# Side-chain replacements in a minibinder against a nucleotidyltransferase domain protein

The target was the polymerase beta nucleotidyltransferase domain-containing protein of Candidatus Hakubella thermalkaliphila.

Target sequence: MGEKRLADKNVESGRREQQLERKSLLWRQAVTQFIDLLKETYGTNFCQAILFGSRAREDAEKVSDVDILVVLRDYRDYWAELHRVADLAYASTFDSDIPVVISAFPIRESEYYQEETPLLLNVRREGVRVG

Starting minibinder sequence: SILLDILIFIFQEVREFIKSKSAEVRRKKYYNFFEALFDLAEKNPDASDEELLEKMKALFDKFLQ

Structure prediction before any mutation:
């Protein structure tokens, strides 16, 4: 009885670890695909991409998906650029069973380094460059 | 800009609201919300940031229904 229950717990623990590893691989795969699309679309206008939020802090179980700040050298209209970046984020998961939503937000390089909003202070402190 | 902080908050709340749905449903619902938001901004080119934020809040409240 006890040995069977321990074996059952070990099997379920192994299943949970495999699911966590698969989810970790899938979201990283989605991010990699997104970065590739950003580089293809923007060329030298693409500066970097910064992961922030719960994924940057590695407590993603509390927050469902991926937040990325896309630093561009420049752009004309924020809404148009937000739309373009959102389309690329959607496309990066379109081909796949990747179970991840990427929320991506553009910002000018000058604003990223100069503005001191609560968001940007946290991103500069805790963000992880992913591209 | 404070607009970016508010946008990020709104989209994080949308994701939280739909987190129990399948991946396909989450992607579709999230993107549909994005499209509605972009349509709102396009239709209101002269709106102030405050006016847009009020309209975005109304859109989000409707989405939650």
């Amino acid at each position: 009885m006890g040995e069977k229950r321990l074996a059952d717990k070990n099997v379920e623990s192994g299943r949970r670890e495999q699911q966590l590893e698969r989810k970790s691989l899938l979201w990283r795969q989605a991010v990699t695909q997104f970065i590739d699309l950003l580089k293809e679309t923007y060329g030298t206008n693409f500066c970097q991409a910064i992961l922030f939020g719960s994924r940057a802090r590695e407590d993603a179980e509390k927050v469902s998906d991926v937040d990325i700040l896309v630093v561009l050298r420049d752009y004309r209209d924020y809404w148009a650029e937000l739309h373009r970046v959102a389309d690329l984020a959607y496309a990066s998961t379109f081909d796949s069973d990747i179970p991840v939503v990427i929320s991506a937000f553009p910002i000018r390089e000058s604003e990223y380094y100069q503005e001191e909003t609560p968001l940007l202070l946290n991103v500069r402190r805790e963000g992880v460059r992913v591209g | 800009s404070i607009l970016l902080d508010i946008l990020i908050f709104i989209f994080q709340e949308v994701r939280e609201f739909i987190k129990s749905k399948s991946a396909e449903v989450r992607r579709k619902k999230y993107y549909n919300f994005f499209e509605a938001l972009f349509d709102l901004a396009e239709k209101n080119p002269d709106a102030s940031d405050e006016e847009l934020l009020e309209k975005m809040k109304a859109l989000f409240d409707k989405f939650l229904q």

All structures and changes in binding described here came from computation, and none was observed in an experiment.

## Central contacts of helices 1 and 2

The first candidate carried R15L, and its predicted binding was unchanged from that of the template, the best design so far and at this stage the starting sequence. From helix 1, the binder's arginine had formed a salt bridge with target D67 and hydrogen bonds to S103 and the backbone of V66. Leucine gave these up but still lay against target D65 and V101, which suggested that the polar network added little net benefit.

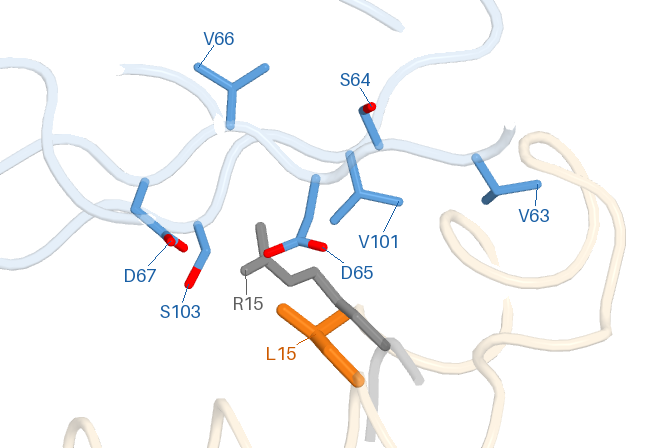
The R15L replacement, with the old side chain in gray, the new one in orange and target residues, including D65, V66, D67, V101 and S103, in blue. Here and below, any dashes link polar atoms that lie close in one sampled model; the description keeps to bonds found in a majority of the models.

Y31H, in helix 2, also left predicted affinity about where it was. Tyrosine had rested against target Y90 and made a hydrogen bond to target D87. The shorter histidine kept only the contact with Y90, so the hydrogen bond appeared dispensable.

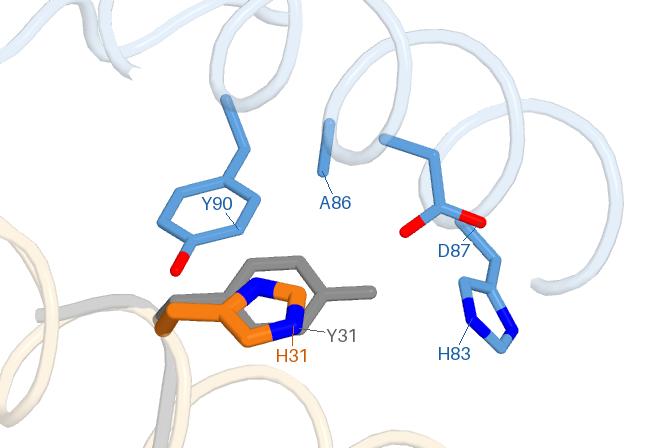
Y31H beside target H83, A86, D87 and Y90.

The replacement F38N made no appreciable difference to predicted binding. The phenylalanine in helix 2 had covered target W79, L82 and H83, whereas the small, polar asparagine reached only H83. Elsewhere, binder M56 left W79, binder L7 met target L82 and F105, and binder R15 exchanged its bond to the V66 backbone for a salt bridge with target D65. These shifts may have offset the loss of the ring.

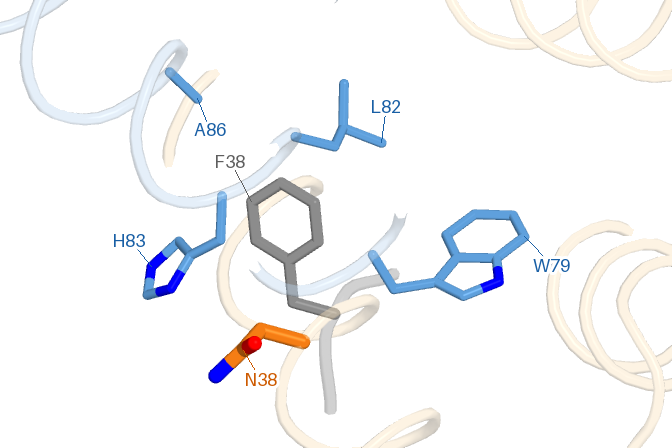
F38N with target W79, L82, H83 and A86.

With I8N, predicted binding again matched the template. Isoleucine had projected from helix 1 into a hydrophobic cluster of target F52, F105 and L119, of which asparagine retained only L119. A hydrogen bond appeared between binder D49 and target W79, but the contacts did not clearly explain why a polar group was tolerated in such apolar surroundings.

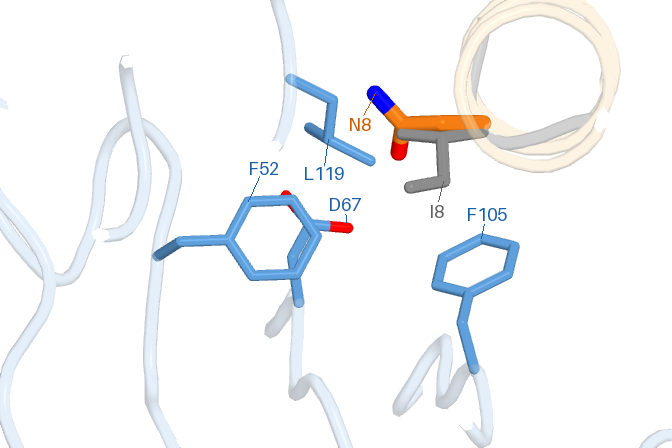
I8N among target F52, D67, F105 and L119.

## Charged side chains in and around the interface

Predicted affinity was lower for R27S. The arginine in helix 2 had reached a target loop and donated a hydrogen bond to the backbone of I98, while serine only grazed target Y90 and V101. Binder R15 also lost its bond to the backbone of target V66. Arginine's length and hydrogen-bond donors suit it to exposed loop carbonyls, and serine was probably too short to take its place.

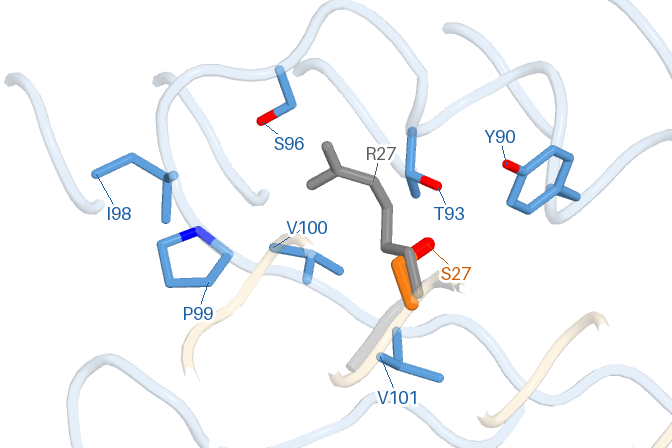
R27S near target Y90, T93, S96, I98 and V101.

The conservative replacement R15K left predicted binding unchanged. Lysine reproduced the arginine's interactions with the target, including the salt bridge to D67, the hydrogen bonds to V66 and S103, and the packing against D65 and V101. Only that packing was common to arginine, lysine and leucine, so it may have been all that the position required.

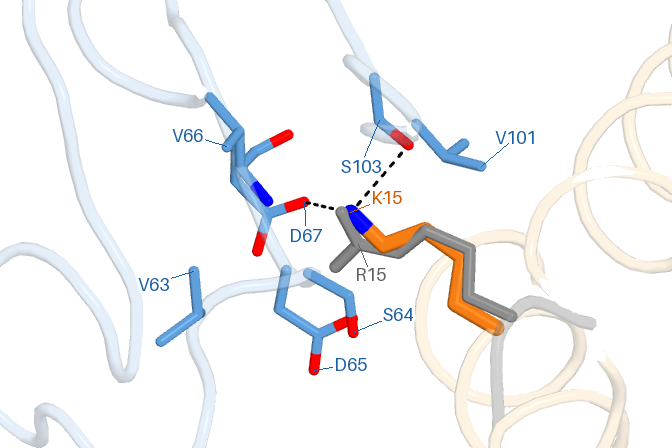
R15K with target D65, V66, D67, V101 and S103.

R27G reduced predicted binding. Without a side chain, the position lost its hydrogen bond to the backbone of target I98 and lay only marginally within reach of target Y90 and V101. Glycine can also destabilize a helix, but since serine had fared poorly too, the simpler inference was that the arginine's reach to the loop mattered.

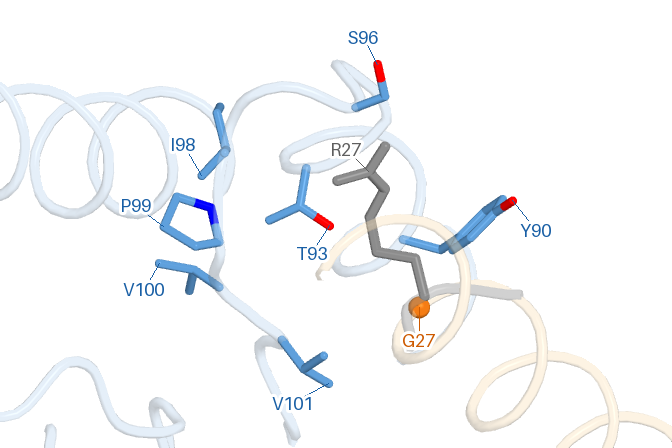
R27G near target Y90, T93, S96, I98 and V101.

The candidate bearing D5A was level with the template in predicted affinity. Near the start of helix 1, the aspartate had leaned on target L119 and accepted hydrogen bonds from its backbone and from target T117. Alanine merely brushed L119, although a new contact between binder L4 and target L69 may have supplied some compensation.

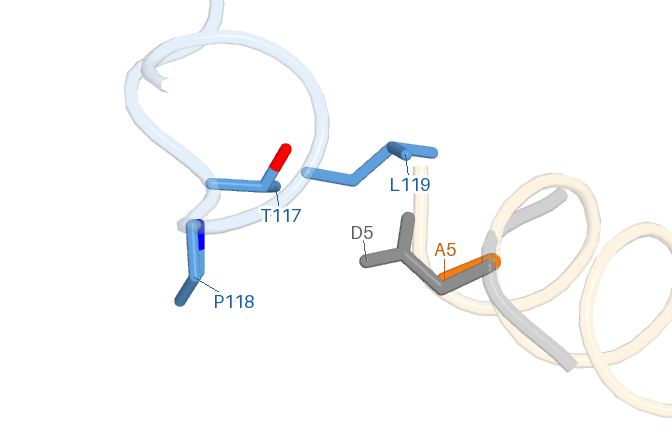
D5A opposite target T117, P118 and L119.

Reversing a charge in helix 3 with E54K had no evident effect on predicted binding. Neither glutamate nor lysine made lasting contact with the target, which was consistent with a position outside the interface. Binder K19 came near the similarly charged target K62, apparently at little cost.

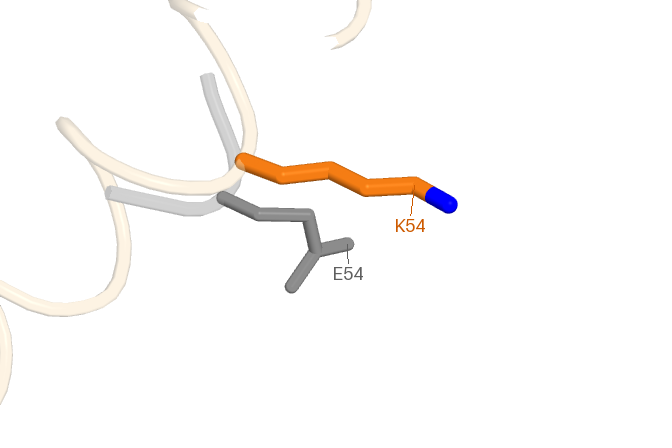
E54K, with no target residue near enough to be drawn.

Predicted binding was likewise unchanged by D5I. Isoleucine could not make the aspartate's hydrogen bonds, but it settled against target T117 and L119. The bonds from binder Q12 to target D67 and from binder R15 to target V66 also lapsed. Taken with the alanine result, this implied that the starting design did not depend on polar bonding at position 5. None of the replacements so far was carried forward.

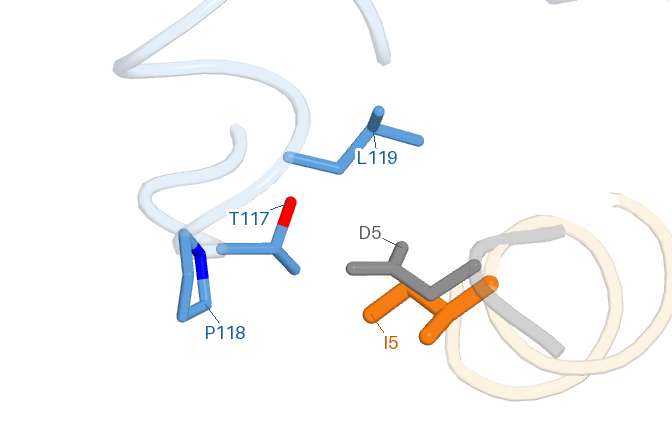
D5I opposite target T117, P118 and L119.

## The apolar face of the binder

F34V improved predicted binding, and this candidate became the template. The phenylalanine in helix 2 had pressed against L82 and A86 on a target helix, whereas valine scarcely reached A86. Binder Y30 also ceased to pack against target S103. These losses did not themselves account for the gain. One possibility was that the bulky ring had crowded the interface and that its removal let neighboring residues fit more comfortably.

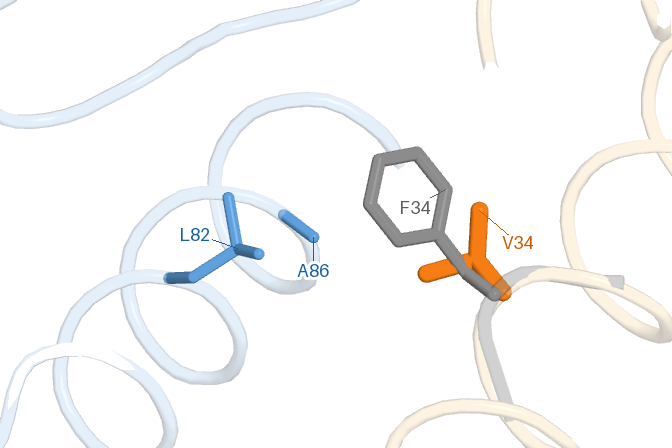
F34V facing target L82 and A86.

Adding I8V to the new template gave a higher predicted affinity, and both valines were carried forward. Although shorter by a carbon, valine kept the isoleucine's contacts with target F52, F105 and L119. Binder D5 recovered the hydrogen bond to target T117 seen in the starting design, binder F11 gained contact with target L82, and binder E35 came to lie against target H83. The smaller side chain may have let helix 1 seat more closely while preserving the apolar contacts that asparagine had given up.

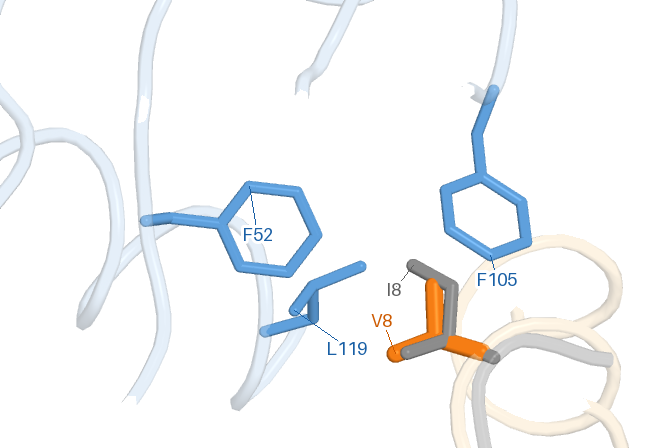
I8V among target F52, F105 and L119.

## The start of helix 1 and the flank of helix 2

On the F34V/I8V template, D5N lowered predicted affinity. Asparagine retained both the packing and the backbone hydrogen bond at target L119, but the bond to target T117 disappeared, as did the packing of binder E35 against target H83. A neutral amide is a weaker acceptor than a carboxylate, which may have contributed. Alanine and isoleucine had lost the same bond without penalty in the starting design, however, so any need for aspartate seemed to depend on the rest of the binder.

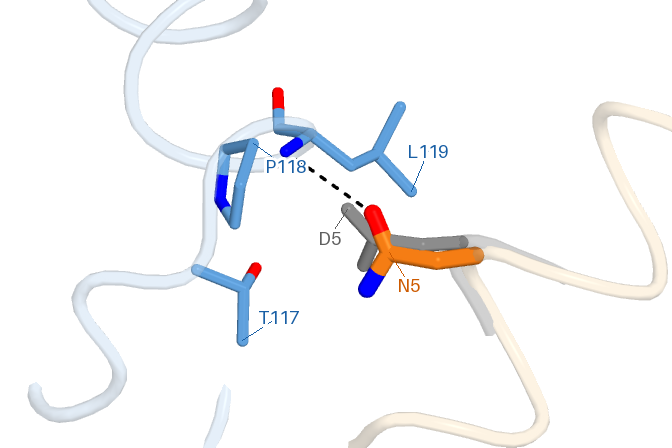
D5N opposite target T117, P118 and L119.

Y31K neither improved nor reduced predicted binding, and it was not retained. In this template the tyrosine lay against target Y90 without bonding to target D87. Lysine preserved the Y90 contact and added a salt bridge to D87, while binder R27 gained contacts with target Y90 and F94. Against this, binder F11 and E35 lost their packing with target L82 and H83, respectively, and the gains and losses plausibly cancelled.

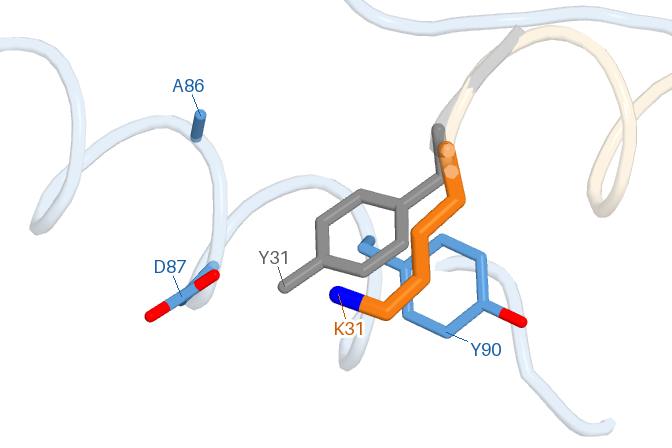
Y31K beside target A86, D87 and Y90.

Predicted binding was reduced by A41F. The alanine in helix 2 had made only glancing contact with target W79, and phenylalanine engaged it more fully. However, binder F11 parted from target L82, binder R15 lost a salt bridge to target D65, and binder R27 lost a hydrogen bond to the backbone of target T93. The large ring may have gained its local contact by displacing the binder elsewhere.

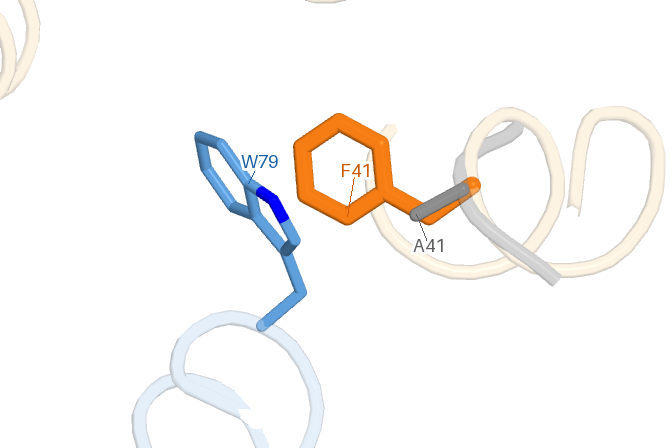
A41F next to target W79.

The D5Y candidate had a lower predicted affinity than the template. Tyrosine made none of the aspartate's hydrogen bonds to target T117 and L119, and it hardly met L119 despite its size. Binder R15 and R26 lost their salt bridges to target D65, and binder F11 lost target L82. New packing of binder R27 with target F94 and binder Y30 with target S103 evidently did not compensate. As with asparagine, the result suggested that this template relied on D5 more than the starting design had, although no replacement at this position was tested in both.

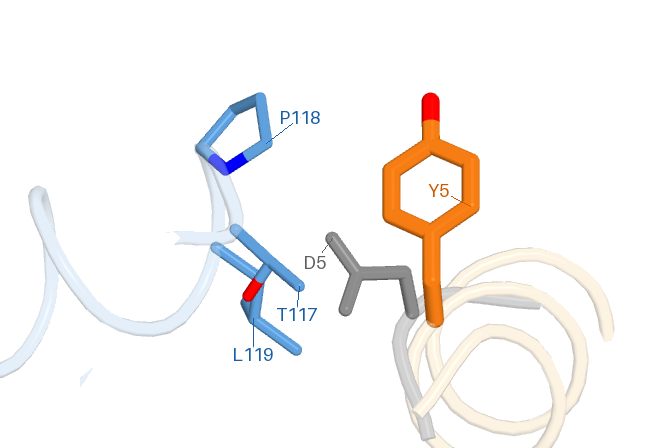
D5Y opposite target T117, P118 and L119.

## The interface as a whole

The best design was F34V/I8V, whose predicted binding was greatly improved over that of the starting minibinder and whose interface was modelled with confidence.

Final sequence: SILLDILVFIFQEVREFIKSKSAEVRRKKYYNFVEALFDLAEKNPDASDEELLEKMKALFDKFLQ

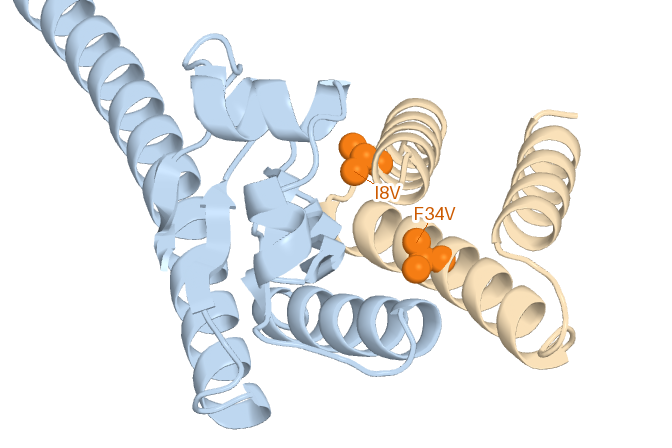
The final complex, with the target in pale blue, the binder in pale orange and the side chains introduced by I8V and F34V as orange spheres.

The predictions favored a binder that covered the target's hydrophobic surface with apolar side chains. Binder L4, V8 and F11 gathered around target F105 and between them reached F52, L82, I107 and L119, while binder L3, L7, L52 and M56 met target W79. Apart from position 8, these roles rested on the modelled structure alone. Compact apolar residues were preferred at binder positions 8 and 34, where valine outperformed the larger originals, and at position 41, where alanine outperformed phenylalanine.

Among polar residues, the predictions most clearly favored arginine at binder position 27, which in the final model bonded to the backbone of target T93, S96 and I98. Once both valines were present, they also favored aspartate at position 5, facing target T117 and L119. Binder positions 15, 31 and 38 were more permissive, and position 54 lay away from the target. The changes to avoid, by these predictions, were shortening R27, placing a bulky ring at position 34 or 41, and exchanging D5 for asparagine or tyrosine in the final design.